Researcher: The target is spindle and kinetochore-associated protein 2 isoform X1, from Syngnathinae.

Target sequence: METIVEKLEVMFSKSEAQLDYIENRLKLELINHTAENGCFSEENPVMMLDRLRAVKAKHKVLFSQMSEIAAAQNECMFSIRNKVNGVIPLMQHFQQTGVEVFTRHVDFTKIMISPSRNLPCCDRTISCKFNQFP

Starting binder: MKELLEEFIANLREMAELAKEATESNGGSLDPEIMEAIEDNLYDMVELIEMIIENSDDIDDDDKAELRRKKRRIEQILDSM

Predicted structure:
Amino acid sequence: METIVEKLEVMFSKSEAQLDYIENRLKLELINHTAENGCFSEENPVMMLDRLRAVKAKHKVLFSQMSEIAAAQNECMFSIRNKVNGVIPLMQHFQQTGVEVFTRHVDFTKIMISPSRNLPCCDRTISCKFNQFP
Amino acid sequence: MKELLEEFIANLREMAELAKEATESNGGSLDPEIMEAIEDNLYDMVELIEMIIENSDDIDDDDKAELRRKKRRIEQILDSM
């Protein structure tokens, strides 16, 4: 499932594109208005473009921050997952040495060895000699 | 313009709902300073939308009213944060 930060990052990306479209439309409307009137007479269209540009600048900074936070969260989750995967072999060793205590929690007759390749998701390309490593 | 604003407002509403979800999560997903900056940015965008609606001659009054109704929904979400 996507994290809230990842969802926000996507929405910031969409909003940036939408602001660009709106800016281009306002620029065209300003050009058409000036051509019809023969001069650049309205301050409100200029003020709208100035305000939009200021909003875009703040938005771009936030978008960059969102991307950095999402990347940092993903690196943290990857590190946690690698540490959890390192613990699984120890748990399997305990199952082999302390079976009676463990069966009170979970009754698996075939839990001793994982039957397939059980690699971290980032290490799926390794050609493993299966049955030895989880 | 109307179509551009409709799409923008819909996206901003989703952003506001996500931001509110982030503040309501136990432990918080983001630093309070970042959350405040997001909220301020959304308010700035809402103000920009109103400025564009008010100054758009190619959007009729019924469509302006509907755009403003959708905009106020975003404001309600932001105010509830």

Modeller: Every structure and binding outcome here is predicted, not measured.

Researcher: Is the predicted effect of the binder substitutions L18R/L30A on affinity positive, negative or null?

Modeller: Strongly negative. The pose shifts. A30 loses leucine's packing against target V5, M66 and I69, while R18 puts a charge beside nonpolar target L8 and M11. Either could be costly.

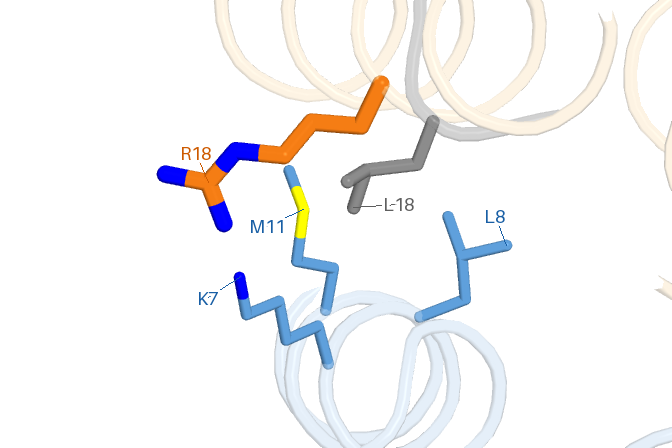
L18R near target K7, L8 and M11, with old side chains gray, new ones orange and target residues blue. These views use one predicted model apiece and draw its polar contacts as dashes; the text goes by what most predictions agree on, which may be fewer bonds.

Researcher: Does E7Q/E21L/A22M/I52F strengthen predicted binding over the starting reference?

Modeller: No, it weakens greatly. In the reference, E7 hydrogen-bonds to target Q18 and I52 meets target M48. This candidate has no reliable placement, leaving the cause unclear.

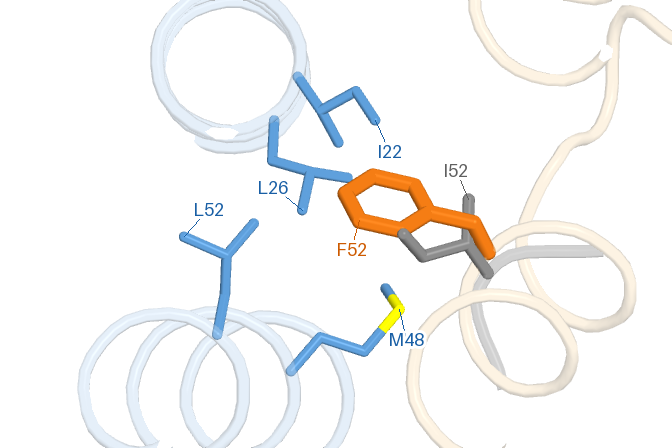
I52F overlaid on the reference pose, near target I22, L26, M48 and L52.

Researcher: Does N11A/R13A/M15L/L30I affect modelled binding?

Modeller: It seems to: binding weakens sharply. A11 cannot keep asparagine's hydrogen bonds to target M11 and S15. The binder repositions, with residue 30 leaving target V5, M66 and I69 for L26, P45 and M48.

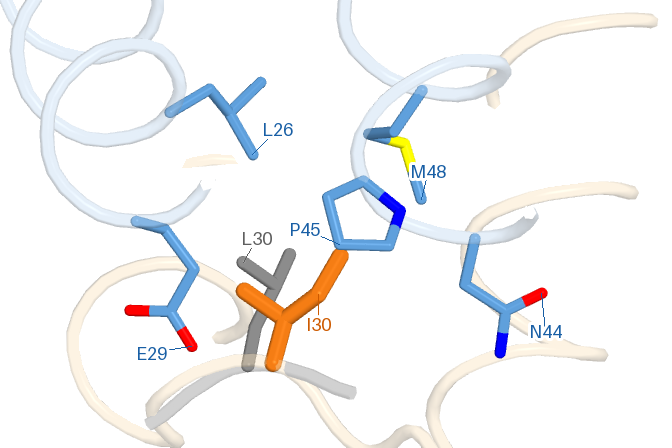
L30I near target L26, P45 and M48, with the old binder overlaid on the new pose.

Researcher: Is E7P/F8L predicted to be better, worse or tied?

Modeller: Better, and it becomes the reference. P7 gives up the hydrogen bond to target Q18, L8 retains packing on target L19 and I22, and binder E3 gains a salt bridge to target R25. Leucine may fit more comfortably than phenylalanine, but neither substitution is isolated.

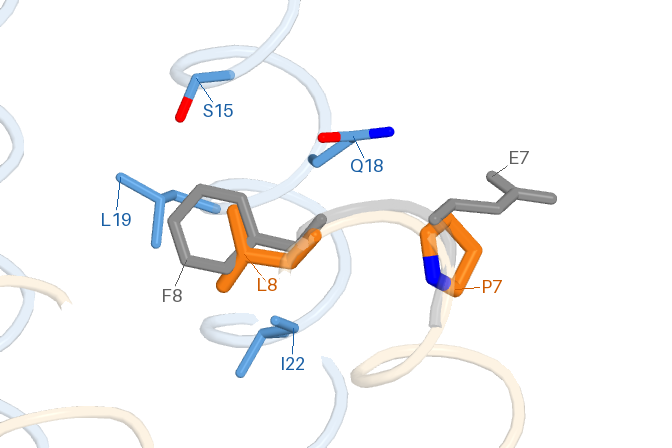
F8L and E7P near target S15, Q18, L19 and I22.

Researcher: Against this reference, does L8T/M15V improve predicted binding?

Modeller: No, it declines. T8 touches target Q18 and I22 but loses L19, and V15 still meets target M11 and F12. Both are shorter and branch near the backbone, which may impair packing and helix stability.

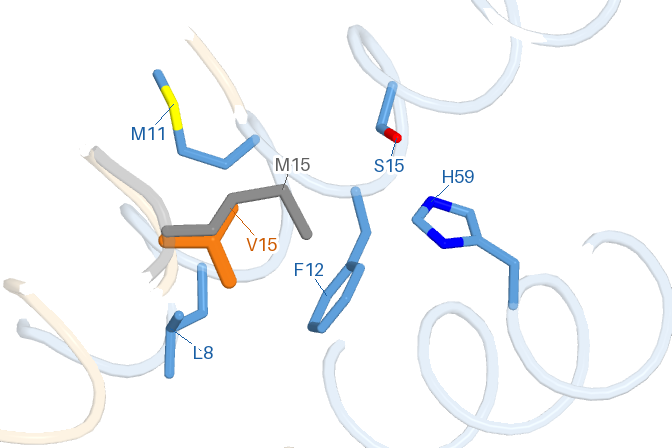
M15V near target L8, M11, F12, S15 and H59.

Researcher: What is the expected effect of M1E/L8V/L18V/D44E on affinity?

Modeller: Very negative, with no dependable pose. The valines shorten side chains that pack against target L19 and I22 (position 8) and K7 and L8 (position 18), a possible cause.

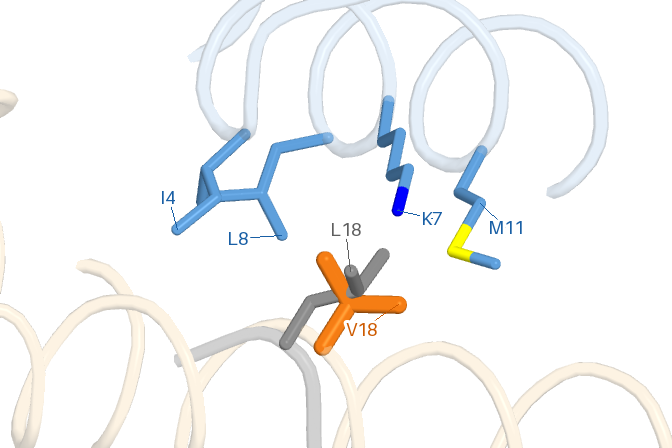
L18V near target I4, K7, L8 and M11.

Researcher: Does L4E/N11E give stronger predicted binding?

Modeller: No, it roughly matches the reference, which stays. E4 forms a salt bridge to target R25 as binder E3 loses its own. E11 still lies against target M11 and K14, without asparagine's hydrogen bond to Q18.

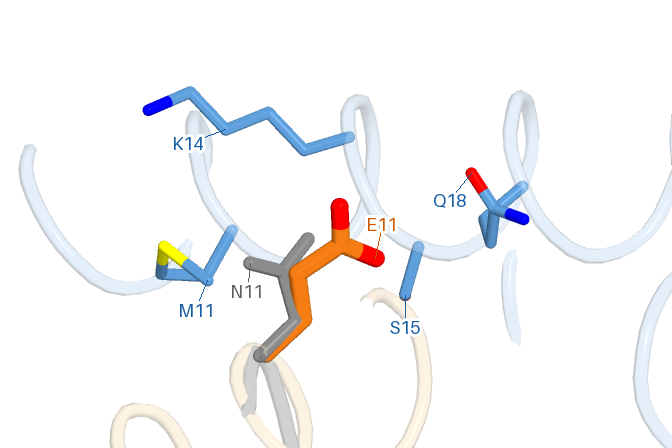
N11E near target M11, K14, S15 and Q18.

Researcher: Does N11E/I34K/E39R/N41L change modelled binding?

Modeller: It seems to: binding improves, making this the reference. L41 trades a hydrogen bond to target H59 for broader packing against F12, K58, H59 and L62, a largely nonpolar patch that plausibly suits leucine. K34 meets target Q65, E11 keeps target M11 and K14, and R39 makes no lasting contact. The credit cannot be divided.

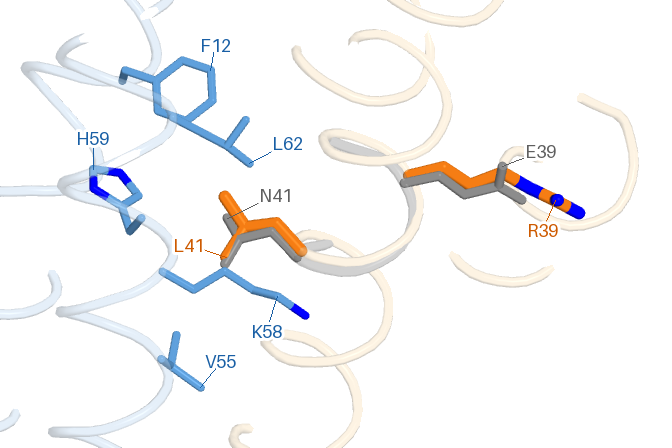
N41L and E39R, with target F12, V55, K58, H59 and L62.

Researcher: Better, worse or tie: what is the prediction for L4Q/L5I/P7S/E11Y?

Modeller: Tie. Y11 extends its contacts to target S15 and Q18, but binder E3 loses target R25 and binder L8 loses target I22. Gains and losses may cancel.

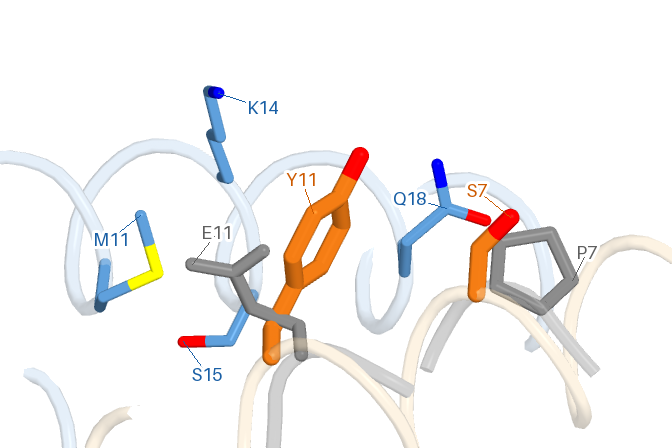
E11Y and P7S near target M11, K14, S15 and Q18.

Researcher: Has predicted binding improved with L4E/L12I/D44E/E47D?

Modeller: No, it is on a par. E4 replaces binder E3 as the partner of target R25. E44 pairs with target K58 but drops R51, which D47 still holds. I12 stays off the interface.

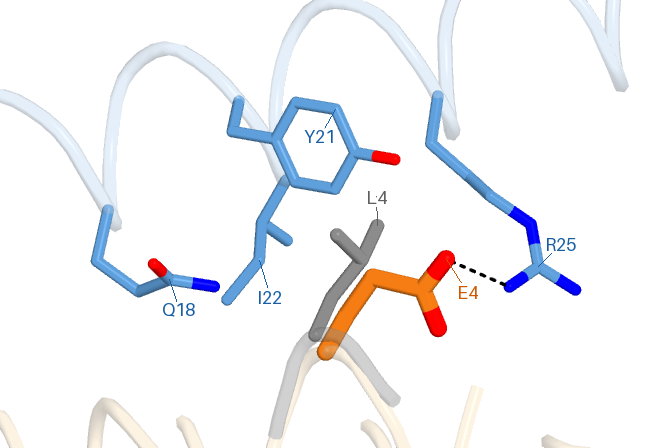
L4E near target Q18, Y21, I22 and R25.

Researcher: Is E11L/L30Y/D40P/L41A positive, negative or null for computed affinity?

Modeller: Heavily negative. A41 loses target F12, H59 and L62, Y30 loses target M66, and L11 loses target M11. P40 has no steady target partner, but proline could disrupt the second helix.

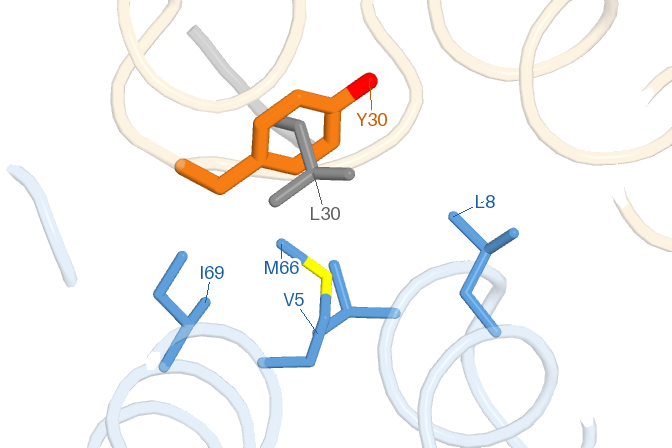
L30Y near target V5, L8, M66 and I69.

Researcher: Is L4E/D44E expected to bind more strongly than the reference?

Modeller: No, about equally. E4 gives up leucine's packing on target Y21 and I22 but pairs with R25 and hydrogen-bonds to Q18, perhaps compensating. E44 keeps the salt bridge to target K58.

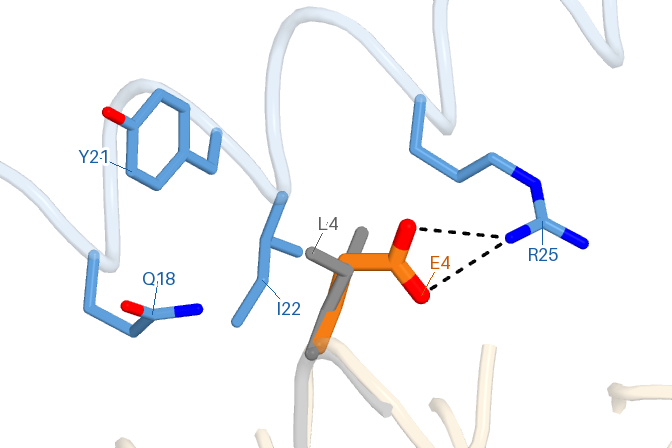
L4E beside target Q18, Y21, I22 and R25.

Researcher: Does A22V/N26H alter predicted binding?

Modeller: It doesn't appear to. V22 rests against target I4 as alanine does, and loop residue 26 has no persistent contact in either form.

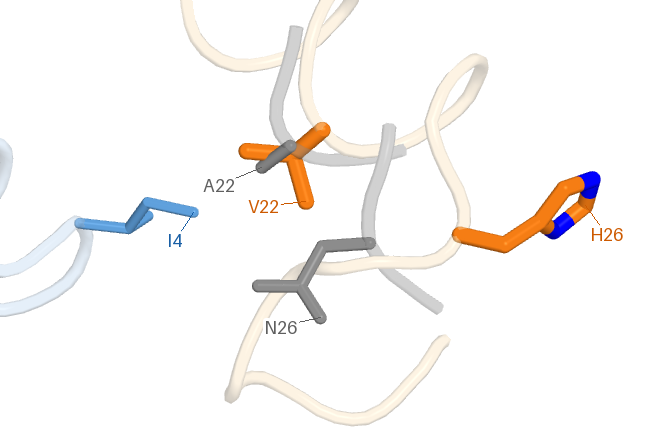
A22V and N26H, with target I4.

Researcher: Would the predictions tag E3F/L8I/L30N/K34R better, worse or tie?

Modeller: Much worse, with no trustworthy pose. F3 cannot form the salt bridge to target R25, and polar N30 replaces the leucine packed against target V5, M66 and I69. Either may contribute, as may reshaping position 8.

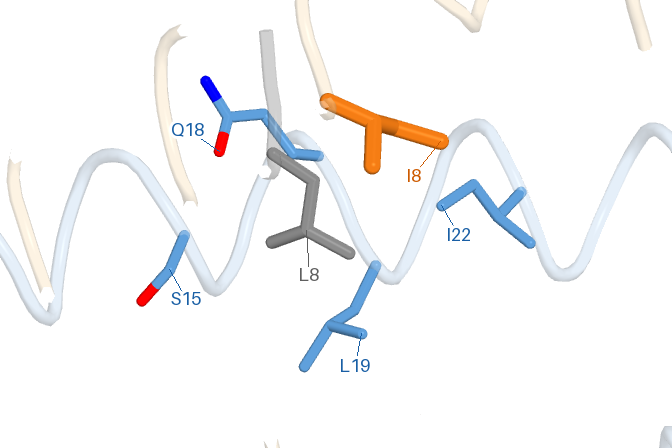
L8I overlaid on the reference pose, near target S15, Q18, L19 and I22.

Researcher: Does E47D/D60S show improved binding in the model?

Modeller: No, it stays level. The shorter D47 only grazes target R51, suggesting that glutamate's salt bridge is dispensable here. Residue 60 remains outside the interface.

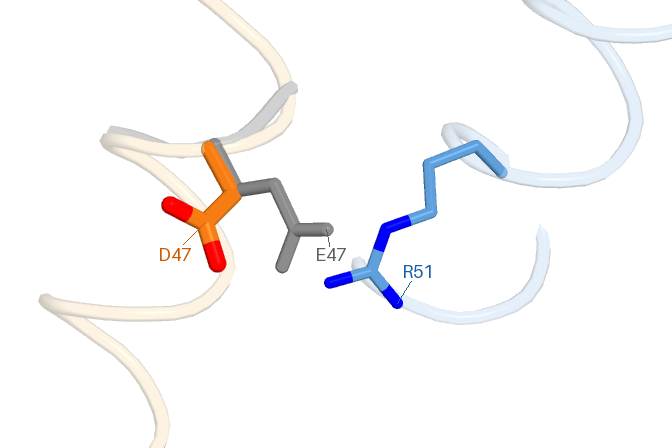
E47D near target R51.

Researcher: Which way does L4Q/L8I move predicted affinity?

Modeller: Steeply down. Q4 hydrogen-bonds to target Y21 but loses I22 and R25, while I8 loses target S15. L4Q appears earlier in a tied candidate, so suspicion falls on isoleucine, whose branching differs from leucine's.

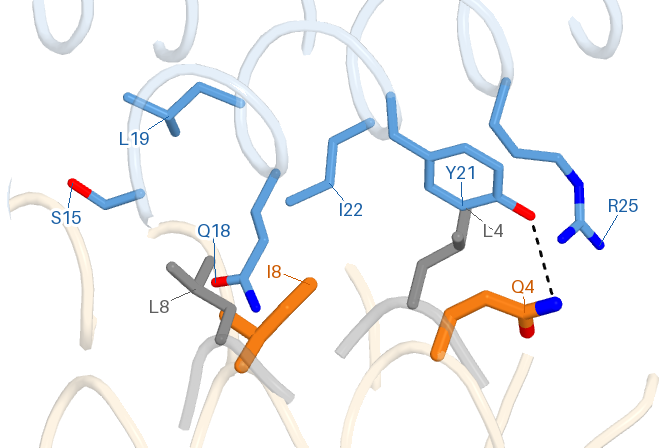
L8I and L4Q near target S15, Q18, Y21, I22 and R25.

Researcher: Does L8G/I52F bring stronger computed binding?

Modeller: No, far weaker. Glycine removes the side chain that meets target S15, Q18 and I22. The pose moves, and F52 reaches beyond target M48 to I22, R25 and L26, apparently without making up the loss.

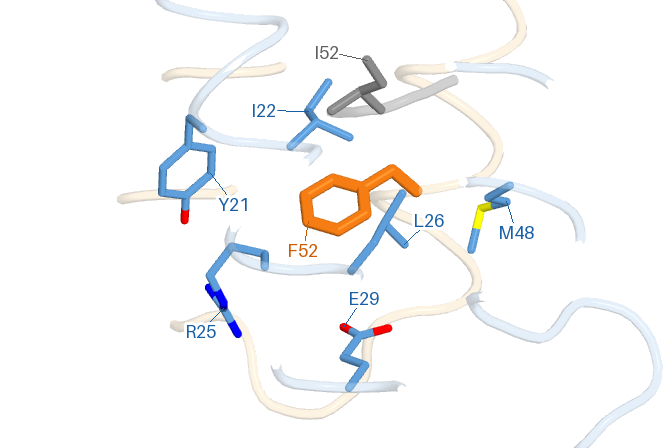
I52F near target I22, R25, L26 and M48, with the old binder overlaid on the new pose.

Researcher: Is L5W/M15Q/S29E/L41I predicted to affect binding?

Modeller: It seems so: binding falls drastically, and the pose is uncertain. Q15 adds polarity where methionine meets target M11 and F12, and I41 reshapes the side chain against target F12 and L62. The culprit is unresolved.

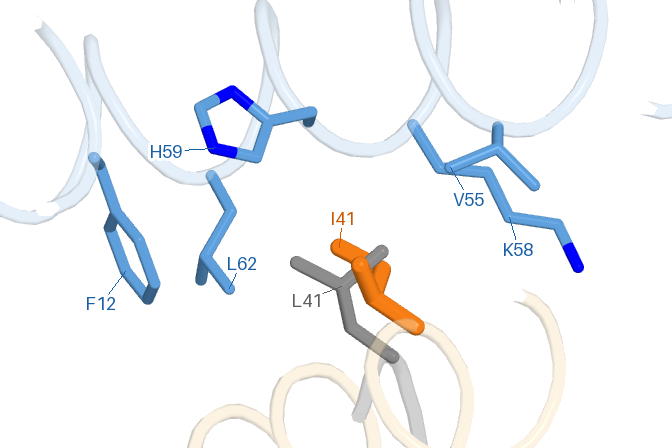
L41I near target F12, V55, K58, H59 and L62.

Researcher: Which design is best overall?

Modeller: The one carrying E7P/F8L and N11E/I34K/E39R/N41L. It is predicted to bind better than the start, with a confidently modelled interface.

Final binder: MKELLEPLIAELREMAELAKEATESNGGSLDPEKMEAIRDLLYDMVELIEMIIENSDDIDDDDKAELRRKKRRIEQILDSM

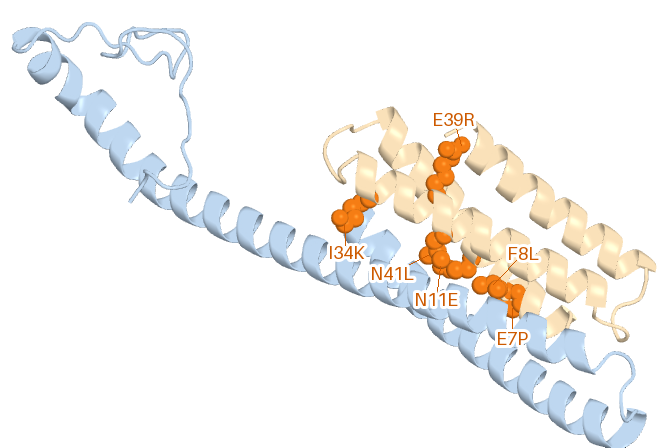
The final complex, target pale blue and binder pale orange, with changed side chains as orange spheres.

Researcher: What does this target want from a binder?

Modeller: The predictions favor nonpolar side chains along two helices and their connecting loop. That means leucine at binder position 8 against target I22, at 18 against target L8 and M11, at 30 against target V5, M66 and I69, and at 41 against target F12 and L62, with methionine at 15 against target M11 and F12. Binder M45, L48, M51 and I52 extend the packing across target V55, L52 and M48, though only position 52 is varied.

Acidic side chains pair with target R25, R51 and K58, and these pairings tolerate some rearrangement. Binder positions 4 and 11 accept several kinds of side chain.

The predictions disfavor replacing those leucines or M15 with smaller, polar or beta-branched residues such as valine and isoleucine, and both candidates with F52 fare badly. Since substitutions always come in groups, each single-position preference remains an inference.